# Nanobody design against Shewanella DsrH

The target is the sulfur relay protein DsrH from Shewanella.

Target sequence: MILHLIQQSPNQDRALACCLPFVQNHDTIMLLGDSINALLLAEWQNRLQPLNVRMLTVDVQARGLTQRLSHCTQISYQEFVSLSLNHSKVISW

Starting nanobody (VHH), numbered sequentially along the chain: ELQLVESGGGLVQAGGSLTVSCAASGRISDAVANGWSRQAPGKERELVAVIYRDDSIEYADTVKGRFTISRDNAKNTLYLQMNSLKPEDTAMYYCAAIRRGSEIKFYWGQGTQVTVSG

Structure prediction before any mutation:
């Protein structure tokens, strides 16, 4: 199980695009900061839909996206730390 | 680059106690979280204990009441006191630090082996 960290939006770099081919069934994609903006784009909504995606509630709130992303799995910072420590590997893209 | 080195592992009888330590090359008080994970042969790595910058603590249910995490910020050292050890606690124990700057970064030690014999 690998935790994939994405911290920039797709229009800032290619991290998310480069990450996707390496995501396995039991892996998790953690969207941090501006990367949650990917989910405002139909292309990325479709590409991420079948995957285990998590984001921070504080990042959603800070960007005014509470209603727009209410259907997404959001976690606390403490839950993110616990998730990270339960994965065999954490890769920052 | 923060470096973490675990020590204090070894062989111990079931019911016994052991303390493992993690020496950091820099300030651990700068971390948003410090913690211990473990990995037994053939199993996934699992959280053992986390201490946050505000001194709040989380334990895995399997160790709650038996293990105690602590840290000494002056010595840049993280501790895990393990009491009432069971064979199921046999694992490689890894120290971790999580720092938040412009990006979040994870630092791991190489691990120290704890073996609880029957």
């Amino acid at each position: 199980m690998i935790l994939h960290l994405i911290q920039q939006s797709p229009n800032q770099d290619r991290a998310l695009a480069c990450c996707l081919p390496f995501v396995q069934n039991h892996d998790t994609i953690m969207l941090l900061g501006d990367s949650i903006n990917a989910l405002l784009l139909a292309e990325w909504q479709n590409r991420l839909q079948p995957l285990n995606v998590r984001m921070l509630t504080v990042d959603v709130q800070a960007r005014g996206l509470t209603q727009r992303l209410s259907h997404c799995t959001q976690i606390s910072y403490q839950e993110f730390v616990s998730l990270s420590l339960n994965h065999s590997k954490v890769i920052s893209w | 680059e923060l470096q973490l080195v675990e020590s204090g592992g070894g062989l111990v009888q079931a019911g016994g106690s052991l303390t493992v330590s993690c020496a950091a090359s820099g300030r651990i008080s700068d971390a948003v979280a410090n913690g211990w994970s473990r990995q037994a042969p053939g199993k996934e790595r699992e959280l053992v204990a986390v201490i946050y910058r505000d001194d709040s603590i989380e334990y895995a249910d399997t160790v709650k009441g038996r293990f105690t995490i602590s840290r000494d910020n002056a010595k840049n050292t993280l501790y895990l006191q393990m009491n009432s050890l069971k064979p199921e606690d046999t694992a490689m124990y890894y120290c971790a630090a999580i720092r938040r700057g412009s990006e979040i970064k994870f630092y791991w030690g190489q691990g120290t082996q704890v073996t609880v014999s029957g």

Nothing here has been measured: all structures and effects on binding are computed predictions.

1. The changes are Tyr52Phe in CDR2 and Arg100Asp in CDR3. Tyr52 rests against target Gln78 and Val81, and Arg100 grazes target Tyr77. Predicted affinity rises, and this design replaces the start as the reference on which later changes build. Phe52 keeps both contacts, suggesting that the hydroxyl is dispensable, while Asp100 still only grazes Tyr77. Contacts also shift elsewhere, and neither change can be credited alone.

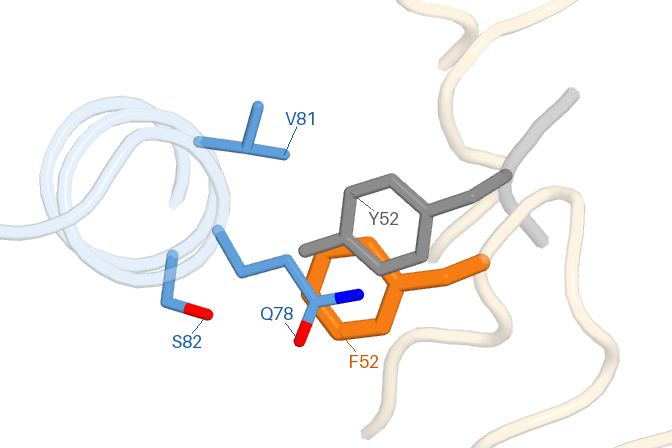
Tyr52Phe beside target Gln78, Val81 and Ser82, with the old side chain gray, the new one orange and target residues blue. In every panel, a dashed line is a polar contact in that particular model; the discussion ignores those that don't recur across predictions.

2. This round combines Glu58Asn in CDR2 with Ile98Trp and Phe106Trp in CDR3. Glu58 hydrogen-bonds to target Ser82, Ile98 meets target Val81 and Leu85, and Phe106 lies against target Ser84 and Val90. Computed binding goes down sharply, so the reference stays. The binder cannot be placed reliably, which leaves crowding by two tryptophans as only a guess.

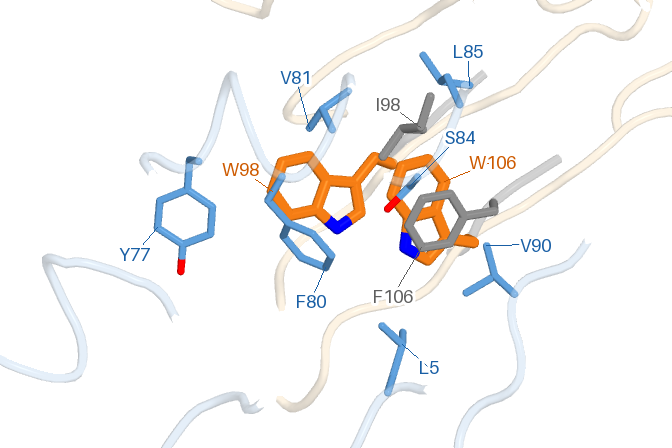
Phe106Trp and Ile98Trp with target Phe80, Val81, Ser84, Leu85 and Val90.

3. Ser56His in CDR2 and Asp100Tyr replace residues that lightly touch target Gln78 and Tyr77, respectively. Predicted affinity is lower, and both are dropped. His56 remains peripheral and Tyr100 packs against Tyr77, but binder Ile98 loses target Val81. The added packing may not repay that loss.

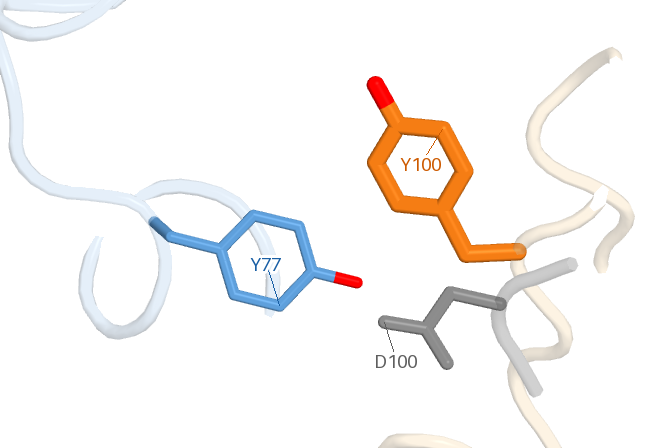
Asp100Tyr beside target Tyr77.

4. Phe52Tyr and Glu58Tyr alter the ring lying on target Gln78 and Val81 and the carboxylate bonded to target Ser82. Predicted affinity falls, leaving the reference as it is. Tyr52 keeps its packing and hydrogen-bonds to Ser82 and the Gln78 backbone, while Tyr58 finds no lasting partner. The new bonds apparently do not make up for losing the glutamate.

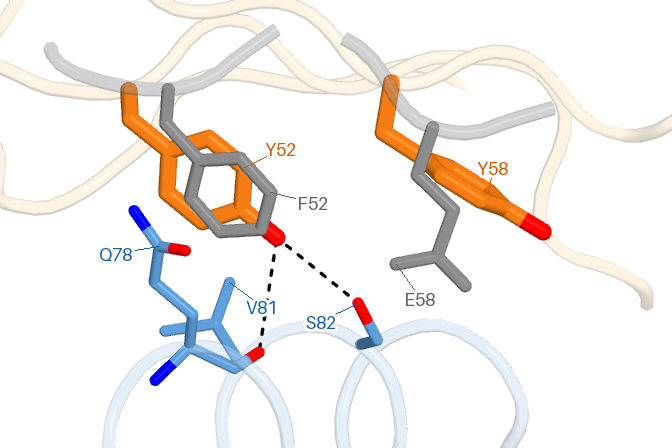
Phe52Tyr and Glu58Tyr with target Gln78, Val81 and Ser82.

5. Val32Leu in CDR1 joins Phe52Gln, Asp54Tyr and Phe106Gln. Val32 contacts target Tyr77, Phe52 covers target Gln78 and Val81, Asp54 brushes Gln78, and Phe106 meets target Ser84 and Val90. Predicted affinity is much lower, and none is kept. Leu32 adds Val81, Tyr54 has no stable contact, and Gln52 and Gln106 bond to the target backbone at Gln78 and Ser84. Burying polar amides in place of nonpolar rings may cost more than these bonds return.

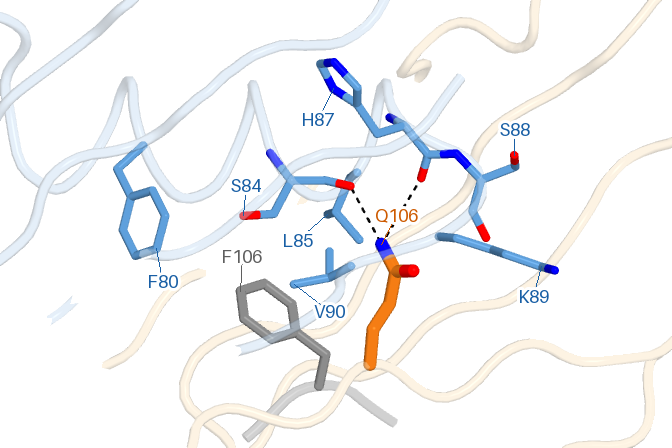
Phe106Gln with target Phe80, Ser84, Leu85 and Val90.

6. Gly35Tyr in CDR1 and Ser56Arg replace small residues in marginal contact with target Leu85 and Gln78, respectively. Computed binding goes down steeply, and the reference stands. Arg56 stays marginal. Tyr35 presses on target Val81 and Leu85, but the binder shifts, and its framework Ser37 loses a hydrogen bond to the Leu85 backbone. The original arrangement probably has no room for the ring.

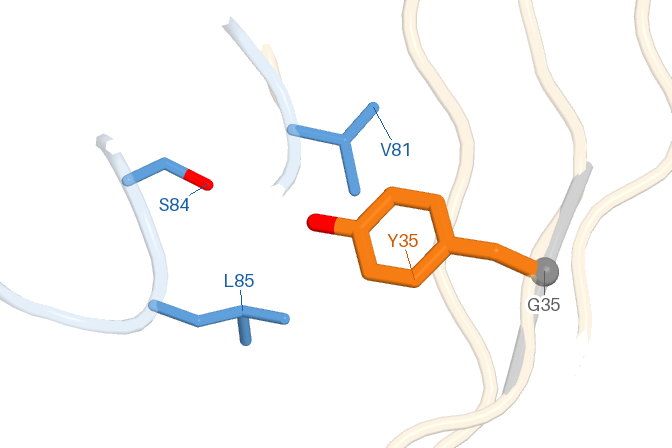
Gly35Tyr near target Val81, Ser84 and Leu85, with the old binder laid onto the new pose.

7. The round tests Ala33Met in CDR1 with Phe52Thr and Glu58His. Ala33 grazes target Val81, Phe52 sits on target Gln78 and Val81, and Glu58 bonds to target Ser82. Predicted affinity falls a long way, and the set is discarded. No dependable pose emerges, so contacts cannot explain the result, although two established CDR2 contact residues are gone.

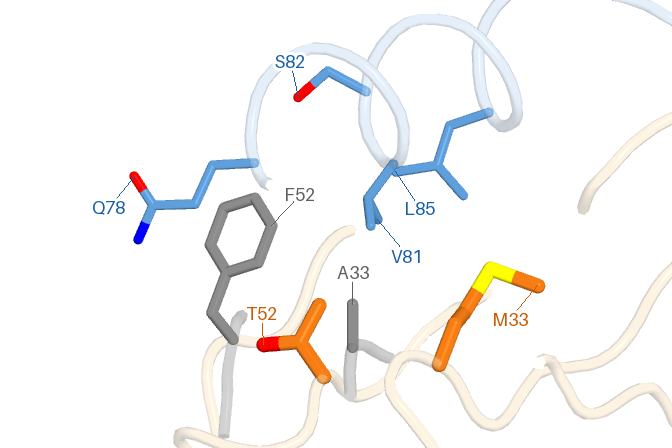
Phe52Thr and Ala33Met with target Gln78, Val81, Ser82 and Leu85.

8. Ser102Gly and Ile104Val both lie in CDR3, where Ser102 has no regular partner and Ile104 rests on target Phe80. Computed binding goes up, making this the reference. Val104 keeps Phe80, adds target Leu32 and bonds through its backbone to target Gln7, which Gly102 brushes. The smaller residues may together let the loop settle closer.

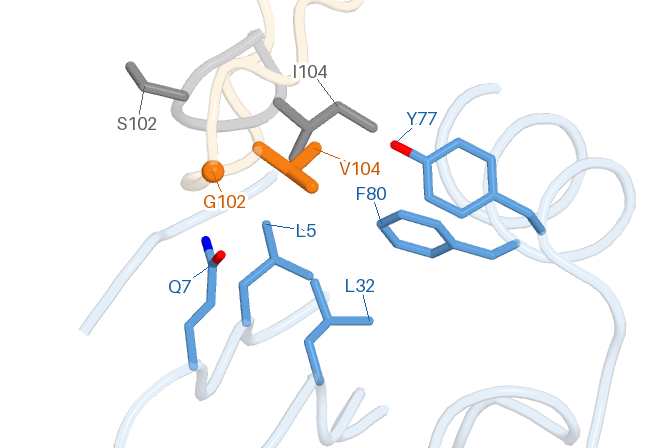
Ile104Val and Ser102Gly with target Gln7, Leu32 and Phe80.

9. Ile98Leu comes with Val104Trp. Ile98 contacts target Val81, while Val104 touches target Leu32 and Phe80 and bonds to target Gln7. Predicted affinity is far lower, and neither is retained. Leu98 keeps Val81; Trp104 adds packing on target Tyr77 but loses the Gln7 bond. The bulky indole may displace the loop, though the altered branching at 98 could also matter.

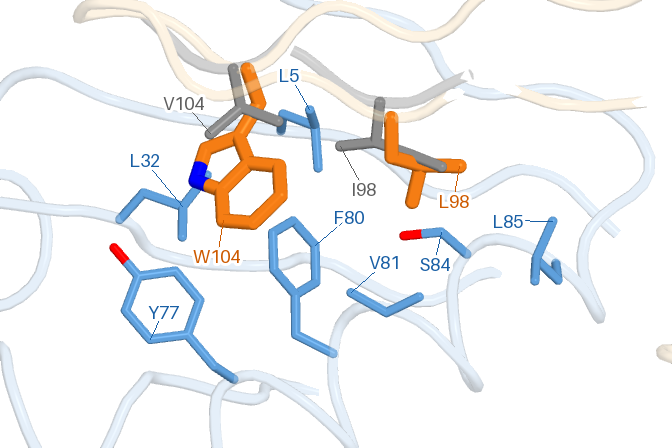
Val104Trp and Ile98Leu with target Leu32, Tyr77, Phe80 and Val81.

10. The changes are Ser56Thr, Val104Leu and Phe106Val. Ser56 now hydrogen-bonds to target Gln78, Val104 engages target Gln7, Leu32 and Phe80, and Phe106 covers target Phe80, Ser84 and Val90. Predicted affinity is higher, and all three enter the reference. Leu104 retains only Phe80, and Thr56 and Val106 make just light contact. Elsewhere, binder Ile98 gains target Leu85 and binder Glu103 bonds to target Ser92. CDR3 may fit better as a whole, but the contacts give no clear explanation.

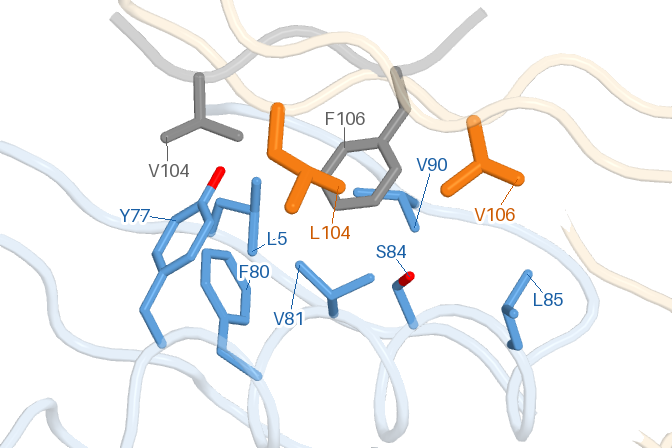
Val104Leu and Phe106Val with target Phe80, Ser84, Leu85 and Val90.

11. Thr56Ser and Gly102Leu replace residues that skim target Gln78 and Gln7, respectively. Predicted affinity falls, so the reference holds. Ser56 regains its bond to Gln78, Leu102 makes no sustained contact, and binder Glu103 loses its packing against target Ser92. A leucine without a partner may restrict the loop for no return.

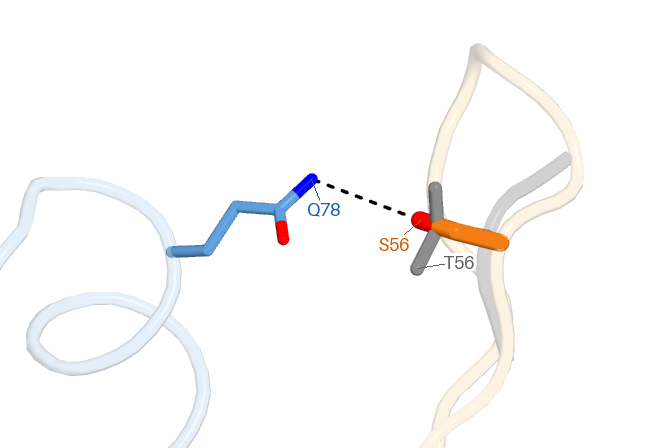
Thr56Ser beside target Gln78.

12. This round makes Gly35Ser, Thr56Val and, in CDR3, Ala96Ser. Gly35 and Ala96 just reach target Leu85, and Thr56 just reaches target Gln78. Computed binding goes down greatly, and all three are dropped. The pose is too uncertain to interpret, though hydroxyls beside the nonpolar Leu85 could be unfavorable.

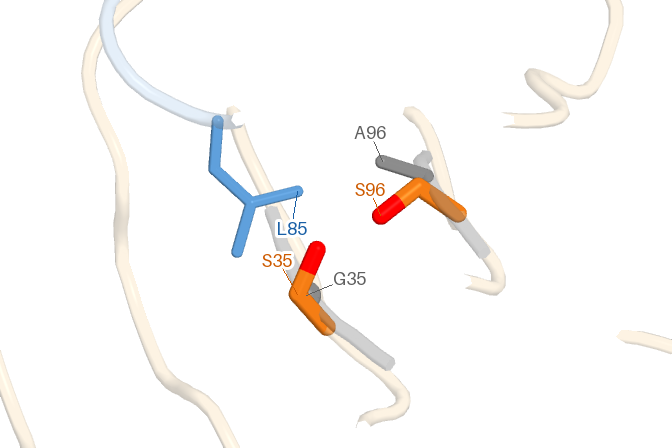
Gly35Ser and Ala96Ser beside target Leu85.

13. Glu58Val, Asp100Gly, Leu104Gln and Val106Phe are made together. Glu58 bonds to target Ser82, Asp100 now bonds to target Tyr77, Leu104 lies on target Phe80, and Val106 brushes target Ser84, Leu85 and Val90. Predicted affinity falls sharply, and the reference is unchanged. Gln104 bonds to Tyr77 and Phe106 packs against Ser84 and Val90, but the bonds from binder positions 58, 100 and 103 disappear. Those losses plausibly outweigh the gains.

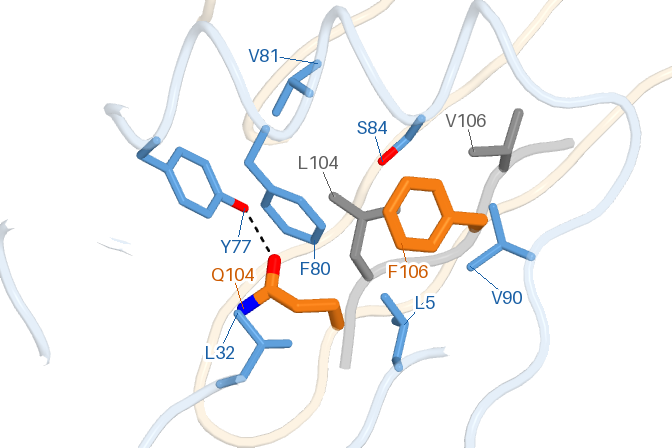
Leu104Gln and Val106Phe with target Tyr77, Phe80, Ser84 and Val90.

14. Val50Ile in CDR2 accompanies Ile98Val, Gly101Asp and Glu103Ile. Val50 touches target Leu85, Ile98 touches target Val81 and Leu85, Gly101 has no fixed partner, and Glu103 bonds to target Ser92. Predicted affinity rises, and the design becomes the reference. Ile50 adds Val81, Val98 keeps both contacts, Asp101 stays free and Ile103 gives up the Ser92 bond. Binder Val32 and Ala96 gain Val81 and Leu85, respectively, so closer nonpolar packing around this pair is a likely reason.

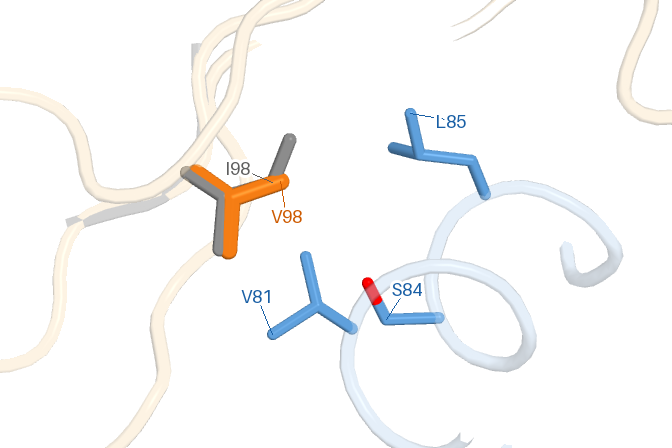
Ile98Val with target Val81, Ser84 and Leu85.

15. The set is Gly35Ala, Ile50Thr, Thr56Gly and Asp100Thr. Gly35 grazes target Leu85, Ile50 covers target Val81 and Leu85, Thr56 brushes target Gln78, and Asp100 bonds to target Tyr77. Predicted affinity is much lower, and nothing carries forward. Ala35 packs against Leu85, but Thr50 and Thr100 hardly reach the target and Gly56 loses touch. Binder Ser37 and Glu44 also lose their bonds to the target backbone. Weaker packing at 50 and crowding at 35 may both contribute.

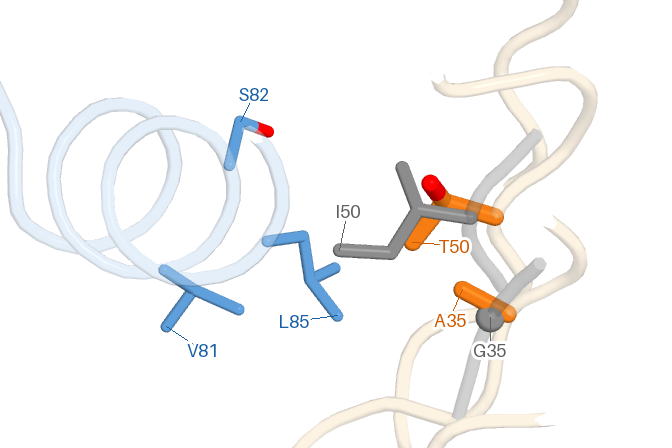
Ile50Thr and Gly35Ala with target Val81, Ser82 and Leu85.

16. Phe52Asn is paired with Leu104Val. Phe52 rests on target Gln78 and Val81, and Leu104 on target Phe80 and Val81. Computed binding goes down, and the reference stays. Asn52 only brushes Gln78 and Val104 keeps just Phe80, so reduced cover of Val81 is a plausible cause.

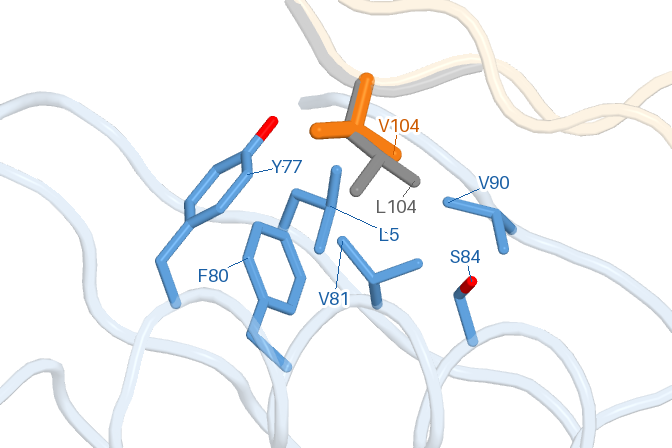
Leu104Val with target Tyr77, Phe80 and Val81.

The best design is that of round 14, with a confidently modelled interface and much higher predicted affinity than the start. Its net changes are Val50Ile, Tyr52Phe, Ser56Thr, Ile98Val, Arg100Asp, Gly101Asp, Ser102Gly, Glu103Ile, Ile104Leu and Phe106Val.

Final sequence: ELQLVESGGGLVQAGGSLTVSCAASGRISDAVANGWSRQAPGKERELVAIIFRDDTIEYADTVKGRFTISRDNAKNTLYLQMNSLKPEDTAMYYCAAVRDDGILKVYWGQGTQVTVSG

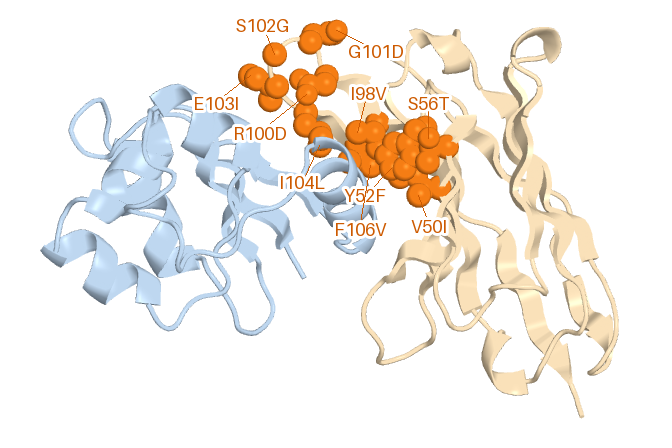
The final complex, with the target pale blue, the binder pale orange and side chains that differ from the start as orange spheres.

Because no change is tested alone, preferences at single positions are inferences. The predictions favor nonpolar cover of the target helix bearing Phe80, Val81 and Leu85. The binder supplies this with a phenyl ring at 52 and aliphatic side chains at 32, 50, 96, 98, 104 and 106, supported by framework Leu47 and Trp108. Around that patch, they favor acidic hydrogen-bond partners, binder Glu58 for target Ser82 and binder Asp100 for target Tyr77, along with intact framework bonds such as that from Ser37 to the target's Leu85 backbone.

The predictions also favor glycine at binder positions 35 and 102. They disfavor designs with tryptophan at 98, 104 or 106, polar replacements at 50, 52, 96, 104 or 106, or loss of the acid at 58 or 100. Moderate side chains that fit together around target Val81 and Leu85 fare better than extra bulk or new hydrogen bonds gained at the expense of existing contacts.